Editing an antibody Fv against an archaeal DUF4398 protein

The target, an archaeal DUF4398 domain-containing protein or one domain of it: MADEKGGKQMAAFLIKKGDYLSGLAVTHAQSAEHEKAKKLYLQAASWYKKAGAEEKKKGAISLAREQASLEQEADK

The starting Fv: VH: EVQLEQSGAELMKPGASVKISCKATGYTFTKYWMEWIKQRPGHSLEWIGEIYPADGEAYYNEKVKGKVTFTADASSNTAYMQLSSLTSEDSAVYYCARSSFYGSYWGQGTTLTVSS VL: DIELTQSPATLSVTPGDSVSLSCRASQSIVAFLHWYQQKSHESPRLLIKYGSYRDSGIPSRFSGSGSGTDFTLSINSVETEDFGVYFCQQVFSLPRTFGGGTKLDIK

The site was almost entirely helical. One stretch of the target, from Glu55 to Glu73, presented many charged and polar side chains, among them Lys56, Ser62, Arg65 and Glu66. Another contributed Asp19, Val26, Gln30 and His34.

Antibody residues carry VH or VL and are numbered sequentially along each chain; all other residues are the target's. Every structure and outcome was computed rather than measured, with each variant compared against the incumbent, the best design up to that step.

Step 1. Isoleucine in place of VL Leu94 was predicted to outperform the starting design, and became the incumbent. Both residues made a backbone-to-backbone hydrogen bond with Glu55 and rested against Lys58, so the contacts did not explain the gain.

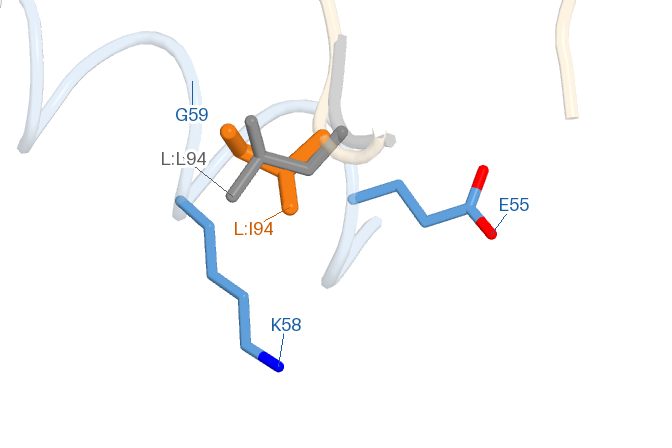
Isoleucine in place of VL Leu94 near Glu55, Lys58 and Gly59, with the old side chain gray, the new one orange and target residues blue. These views use one predicted model apiece and draw its polar contacts as dashes; a bond that most other predictions lack is treated as absent in the text.

Step 2. With phenylalanine in place of VH Tyr32, glutamate in place of VL Tyr50 and leucine in place of VL Ile94, predicted binding was far weaker. VH Phe32, lacking a hydroxyl, lost the hydrogen bond to Glu73. VL Glu50 put a charge against nonpolar Val26, and the leucine undid the previous gain. Any of these could have contributed.

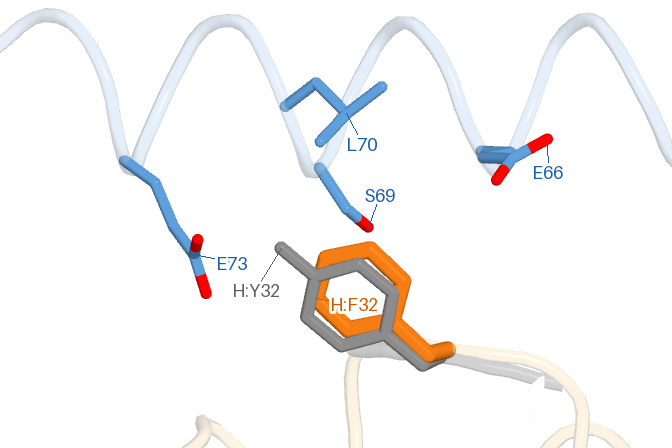
Phenylalanine in place of VH Tyr32, with Glu66, Ser69, Leu70 and Glu73.

Step 3. Threonine in place of VH Lys31, leucine in place of VL Phe92 and tryptophan in place of VL Ile94 gave a severely impaired binder in the model. VH Thr31 kept the backbone bond to Ser69 but lost the bond to Gln72, and VL Leu92 no longer reached Asp19. VL Trp94 added packing against Glu55 and Gly59, yet hydrogen bonds to Ser69 and Lys56 vanished elsewhere. Extra contact at one position did not ensure a better interface.

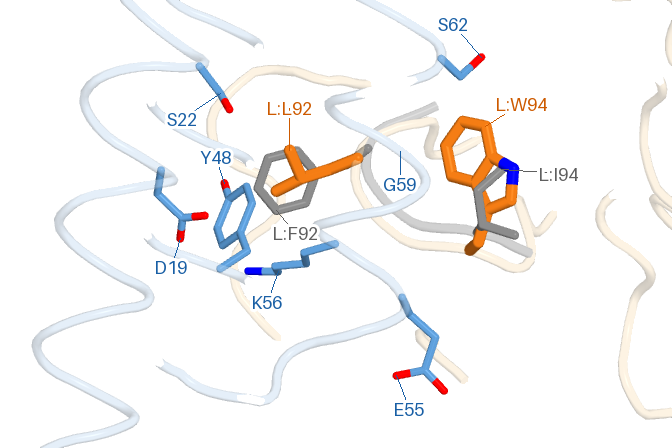
Leucine in place of VL Phe92 and tryptophan in place of VL Ile94, near Asp19, Glu55, Lys56 and Gly59.

Step 4. Carrying threonine in place of VH Ser100 and alanine in place of VL Ser93, the Fv was predicted to bind more strongly, and both edits were kept. VH Thr100 lay against Glu66 as the serine had. VL Ala93 packed against Glu55 and Lys56, which the serine had only grazed. VL Ile94 gained contact with Gly59, and VL Asp1 and VL Pro95 with Glu55. This suggested a closer seating of VL, though neither edit was tested alone.

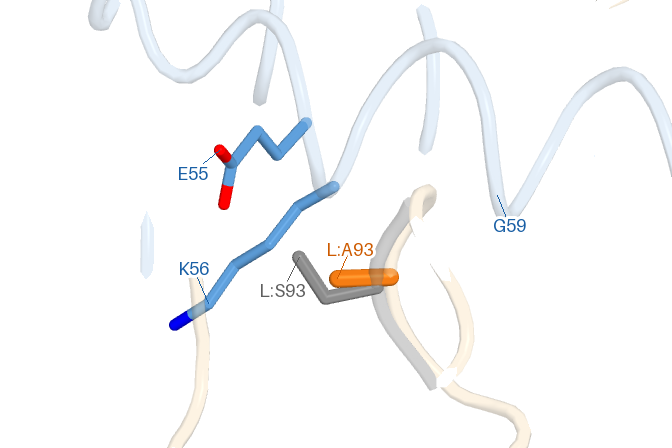
Alanine in place of VL Ser93, with Glu55, Lys56 and Gly59.

Step 5. Asparagine in place of VH Trp33, glutamate in place of VH Asp55 and leucine in place of VL Phe32 underperformed the incumbent in the prediction. The tryptophan had hydrogen-bonded to Ser62 and packed against both it and Arg65, while the aspartate had formed a salt bridge with Arg65. Neither replacement held a steady contact, even though glutamate preserved the charge. VL Leu32 kept Val26 and Leu63 but lost Ser22 and Tyr41.

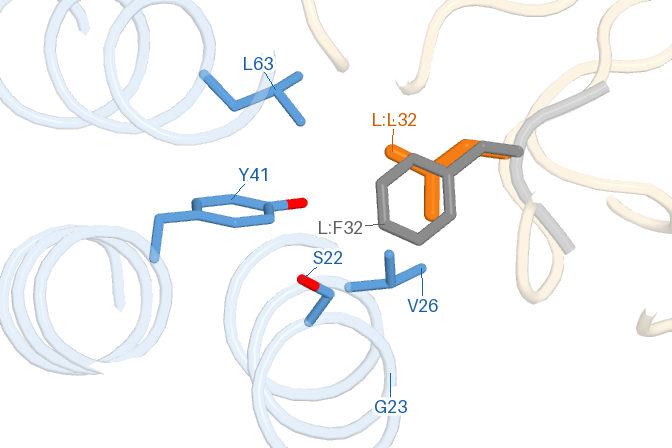
Leucine in place of VL Phe32, with Ser22, Val26, Tyr41 and Leu63.

Step 6. With phenylalanine in place of VH Tyr52, modelled binding was about the same, and the incumbent stayed. The ring still lay against Arg65, while the hydrogen bond to Ser69 disappeared. That bond was apparently worth little, as often happens when water can satisfy the same groups.

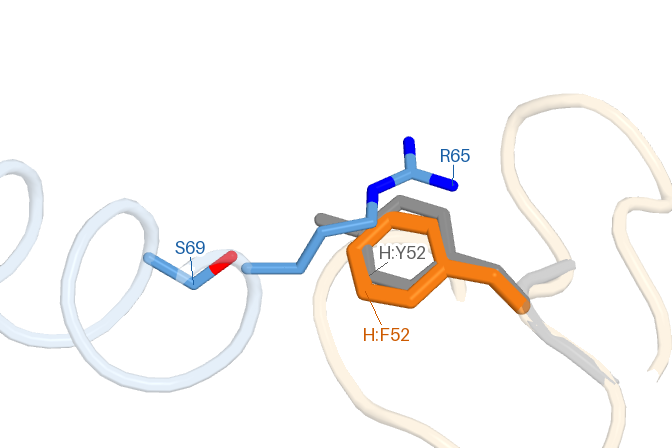
Phenylalanine in place of VH Tyr52, with Arg65 and Ser69.

Step 7. Serine in place of VH Tyr102 produced an impaired binder by prediction. Tyrosine had hydrogen-bonded to His34 and packed against His34 and Leu70, whereas serine only brushed Leu70. Packing on Glu73 and Asp19 lapsed elsewhere too. A hydroxyl on so short a side chain probably could not replace the ring's reach and bulk.

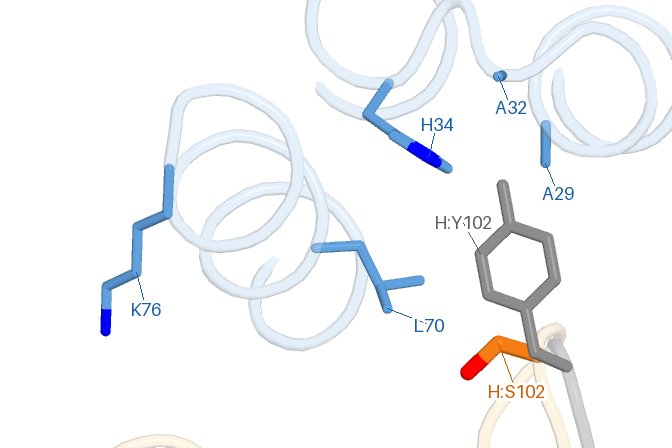
Serine in place of VH Tyr102, near His34 and Leu70.

Step 8. Carrying alanine in place of VL Gly51, the Fv was expected to bind much like the incumbent, and the edit was dropped. Neither residue made steady contact with the target, so the added methyl group presumably had nothing there to engage.

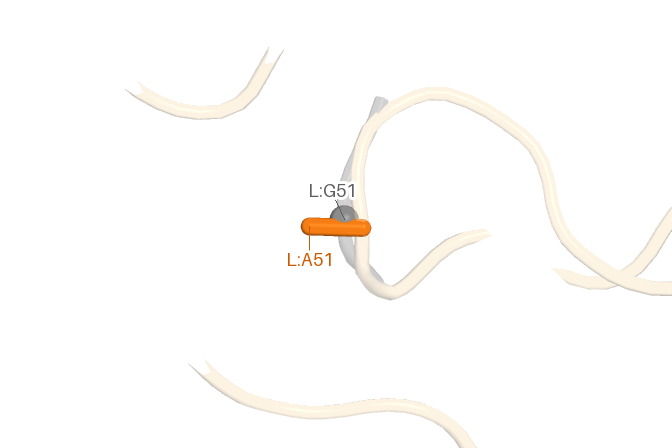
Alanine in place of VL Gly51, with no target residue close enough to draw.

Step 9. Threonine in place of VH Trp33 and aspartate in place of VH Ser99 fell far below the incumbent in predicted binding. VH Thr33 scarcely reached Ser62, and neighboring bonds went too: VH Glu50 to Ser62, VH Tyr52 to Ser69 and VH Asp55 to Arg65. The tryptophan may have supported this whole cluster, although VH Asp99 also brought a negative charge near Glu66.

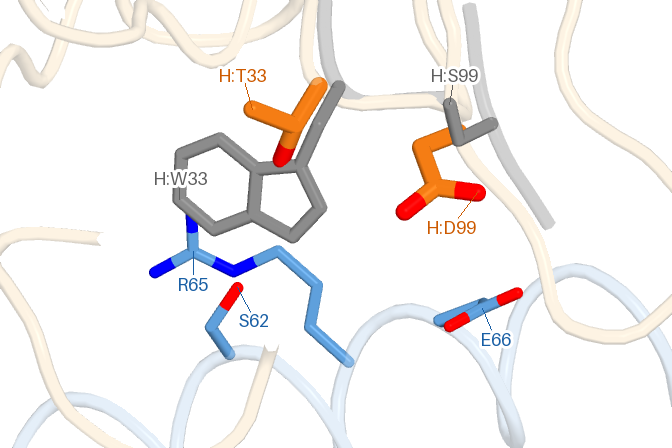
Threonine in place of VH Trp33 and aspartate in place of VH Ser99, with Ser62, Arg65 and Glu66.

Step 10. With phenylalanine in place of VH Tyr52, isoleucine in place of VL Tyr53 and tyrosine in place of VL Phe92, computed binding was stronger, and all three entered the incumbent. VL Tyr92 kept the packing on Asp19 and Lys56 and added a hydrogen bond to Asp19, whose carboxylate is a good acceptor for a hydroxyl. VL Ile53 still met Gln30, while VL Asp1 and VL Pro95 loosened from Glu55. Since the VH edit alone had been neutral, the gain probably involved the VL edits, with the new bond a plausible but unproven cause.

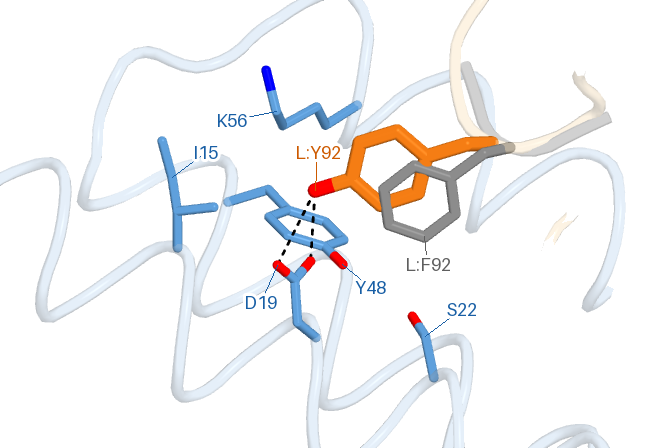
Tyrosine in place of VL Phe92, near Asp19, Tyr48 and Lys56.

Step 11. Tyrosine in place of VH Thr100 and lysine in place of VL Ile94 yielded a much poorer predicted binder. The variant could not be placed reliably on the target, leaving no contacts to interpret. The ring may have crowded Glu66, or the lysine may have been repelled by Lys58.

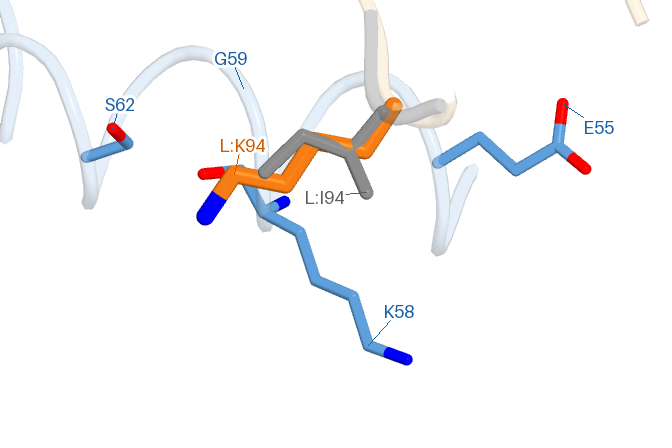
Lysine in place of VL Ile94, laid onto the earlier design's pose beside Glu55, Lys58 and Gly59.

Step 12. Carrying arginine in place of VH Phe101, the Fv was predicted to bind more weakly. Phenylalanine had packed against Ala29 and Gln30 and bonded to Glu66 through its backbone. Arginine traded these for contact with Leu63 and a salt bridge to Glu66, while VH Thr100 lost its packing on Glu66 and VH Tyr102 its bond to His34. The new charge pair apparently did not repay the disturbance to the loop.

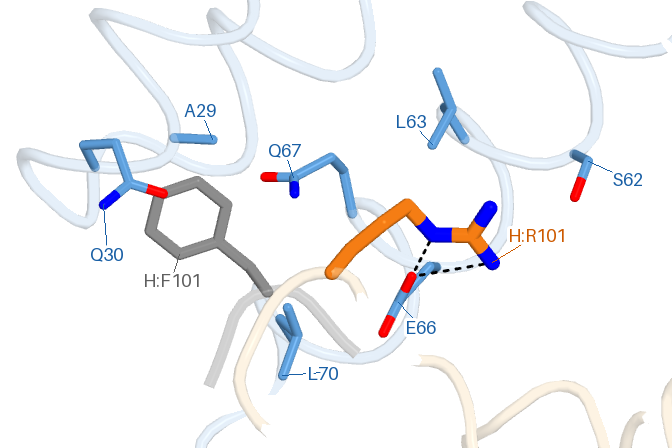
Arginine in place of VH Phe101, near Ala29, Gln30, Leu63 and Glu66.

Step 13. Serine in place of VH Phe52 and phenylalanine in place of VL Tyr92 badly underperformed the incumbent in the model. VH Ser52 lost Arg65, and VH Trp33 came away from Ser62. VL Phe92 gave up the bond to Asp19 but still packed there. Because it had served in earlier incumbents, the missing VH ring seemed the likelier source of so large a drop.

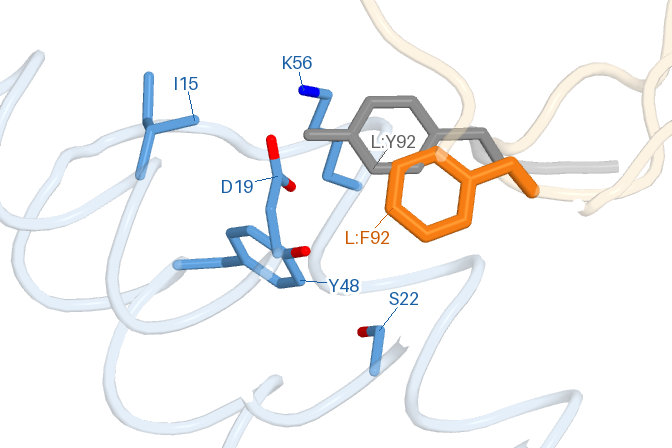
Phenylalanine in place of VL Tyr92, near Asp19, Ser22 and Lys56.

Step 14. With proline in place of VH Trp33, proline in place of VH Tyr102 and threonine in place of VL Tyr92, expected binding was far weaker. Three aromatic side chains went at once, along with their hydrogen bonds to Ser62, His34 and Asp19. VH Pro33 met only Glu66, VH Pro102 had no steady partner, and VL Thr92 merely skimmed the surface. The prolines may also have distorted their loops.

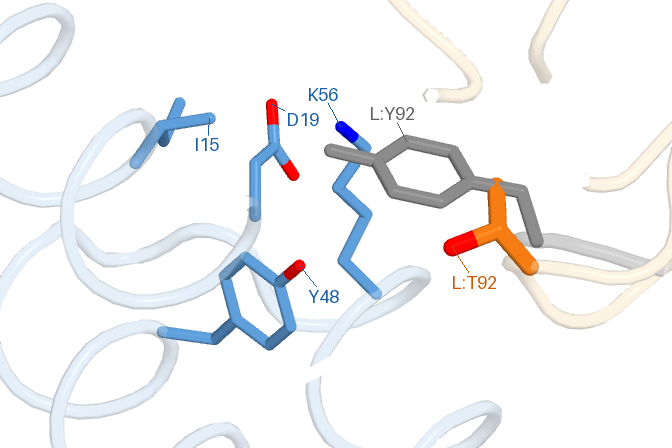
Threonine in place of VL Tyr92, near Asp19, Tyr48 and Lys56.

Step 15. Phenylalanine in place of VH Tyr32, lysine in place of VH Glu57 and leucine in place of VH Tyr102 gave a roughly equivalent predicted binder, which was not adopted. The bonds to Glu73 and His34 and one salt bridge to Arg65 disappeared. However, VH Phe32 kept its packing, VH Lys57 lay against Arg65, and VH Leu102 still covered Leu70, now joined by VH Thr100. Retained packing may explain why leucine was tolerated where serine was not.

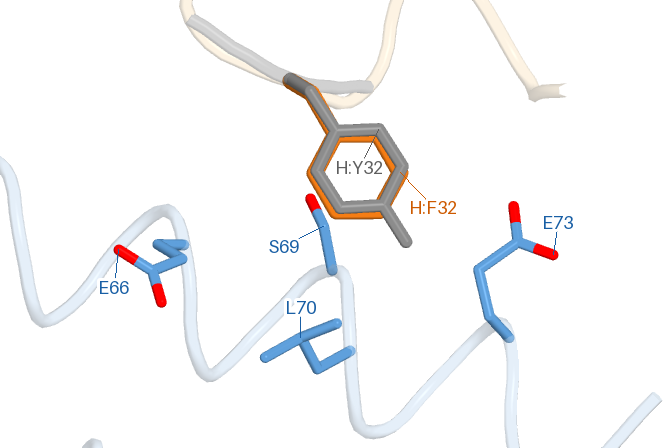
Phenylalanine in place of VH Tyr32, with Glu66, Ser69, Leu70 and Glu73.

Step 16. Carrying aspartate in place of VH Glu57, histidine in place of VL Phe32 and lysine in place of VL Arg96, the Fv bound about as well in the model, and the incumbent remained. VH Asp57 preserved the salt bridge to Arg65, and VL Lys96 the hydrogen bond to Ser62. VL His32 lost Val26 and Leu63 but bonded to Tyr41, perhaps an even exchange.

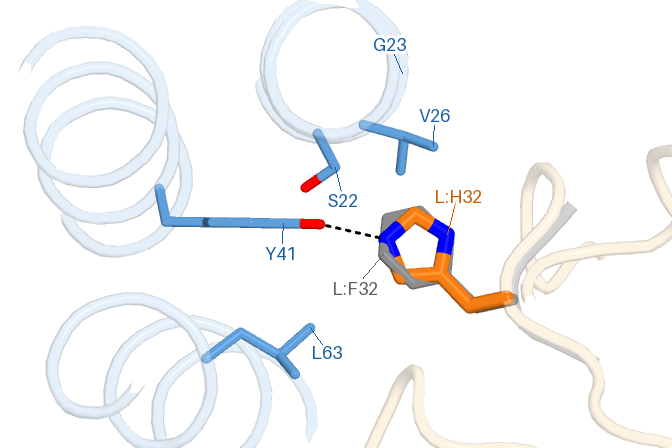
Histidine in place of VL Phe32, with Ser22, Val26, Tyr41 and Leu63.

Step 17. Asparagine in place of VH Lys31, aspartate in place of VL Tyr92 and tyrosine in place of VL Ala93 were predicted to underperform the incumbent. VL Asp92 formed a salt bridge with Lys56 but also sat close to Asp19, probably replacing a hydrogen bond with repulsion. VL Tyr93 met the same partners as alanine, while VH Asn31 lost the bond to Gln72 and VL Gln27 its bond to Lys56.

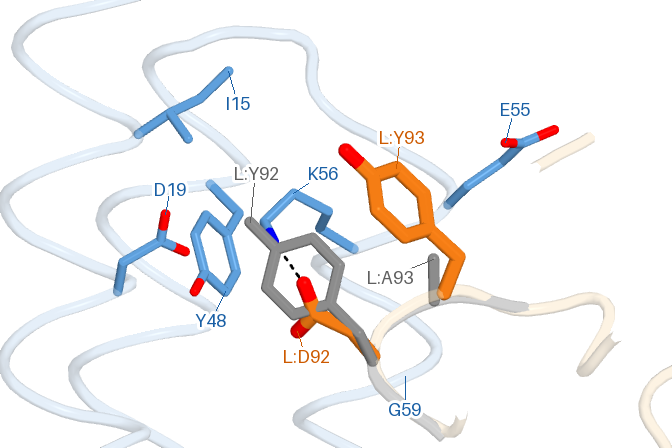
Aspartate in place of VL Tyr92 and tyrosine in place of VL Ala93, near Asp19, Glu55 and Lys56.

Step 18. With lysine in place of VH Asp55 and leucine in place of VL Pro95, predicted binding was much weaker. No trustworthy pose emerged, so any explanation was tentative. Lysine would have put a positive charge beside Arg65 where a salt bridge had been, and removing the proline may have reshaped CDR-L3.

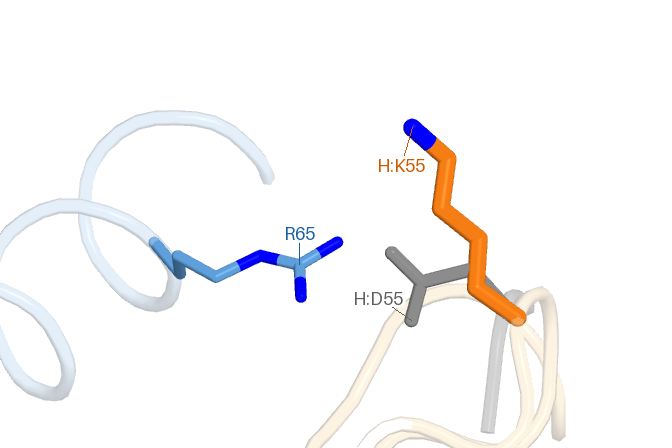
Lysine in place of VH Asp55, laid onto the earlier design's pose beside Arg65.

The best design overall came from step 10, carrying VH Phe52, VH Thr100, VL Ile53, VL Tyr92, VL Ala93 and VL Ile94. It was predicted to bind far better than the starting Fv, with a confidently modelled interface.

Its sequence: VH: EVQLEQSGAELMKPGASVKISCKATGYTFTKYWMEWIKQRPGHSLEWIGEIFPADGEAYYNEKVKGKVTFTADASSNTAYMQLSSLTSEDSAVYYCARSTFYGSYWGQGTTLTVSS VL: DIELTQSPATLSVTPGDSVSLSCRASQSIVAFLHWYQQKSHESPRLLIKYGSIRDSGIPSRFSGSGSGTDFTLSINSVETEDFGVYFCQQVYAIPRTFGGGTKLDIK

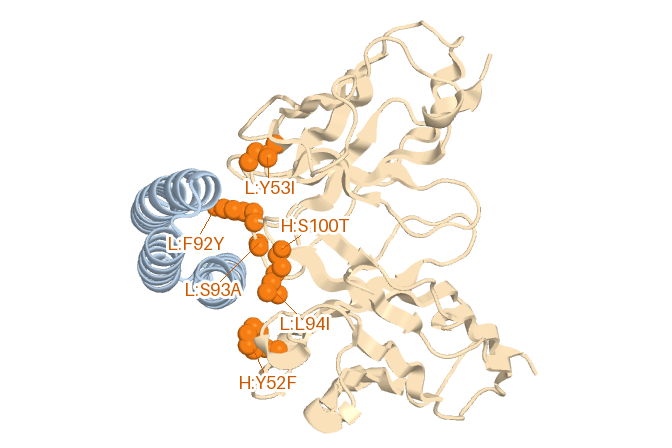
The whole final complex, with the target pale blue, the binder pale orange and the side chains that differ from the start as orange spheres.

Against this target, the predictions favored an aromatic core in VH: tryptophan at 33 over Ser62 and Arg65, a ring at 52 against Arg65, and phenylalanine at 101 on Ala29 and Gln30. They also favored keeping VH Asp55 paired with Arg65 and a bulky hydrophobic residue at VH 102 on Leu70. In CDR-L3, they favored tyrosine at 92 bonding to Asp19, alanine at 93 against Glu55 and Lys56, and isoleucine over leucine at 94. VH Thr100 and VL Ile53 belonged to improving combinations, though their own contributions were never isolated.

The hydroxyls at VH 32, 52 and 102 and the acid at VH 57 appeared dispensable. The predictions disfavored shrinking the core aromatics and trading the ring at VH 101 for a salt bridge. On evidence from combined edits only, they also argued against an acid beside Asp19, Val26 or Glu66, and against lysine at VH 55 or VL 94.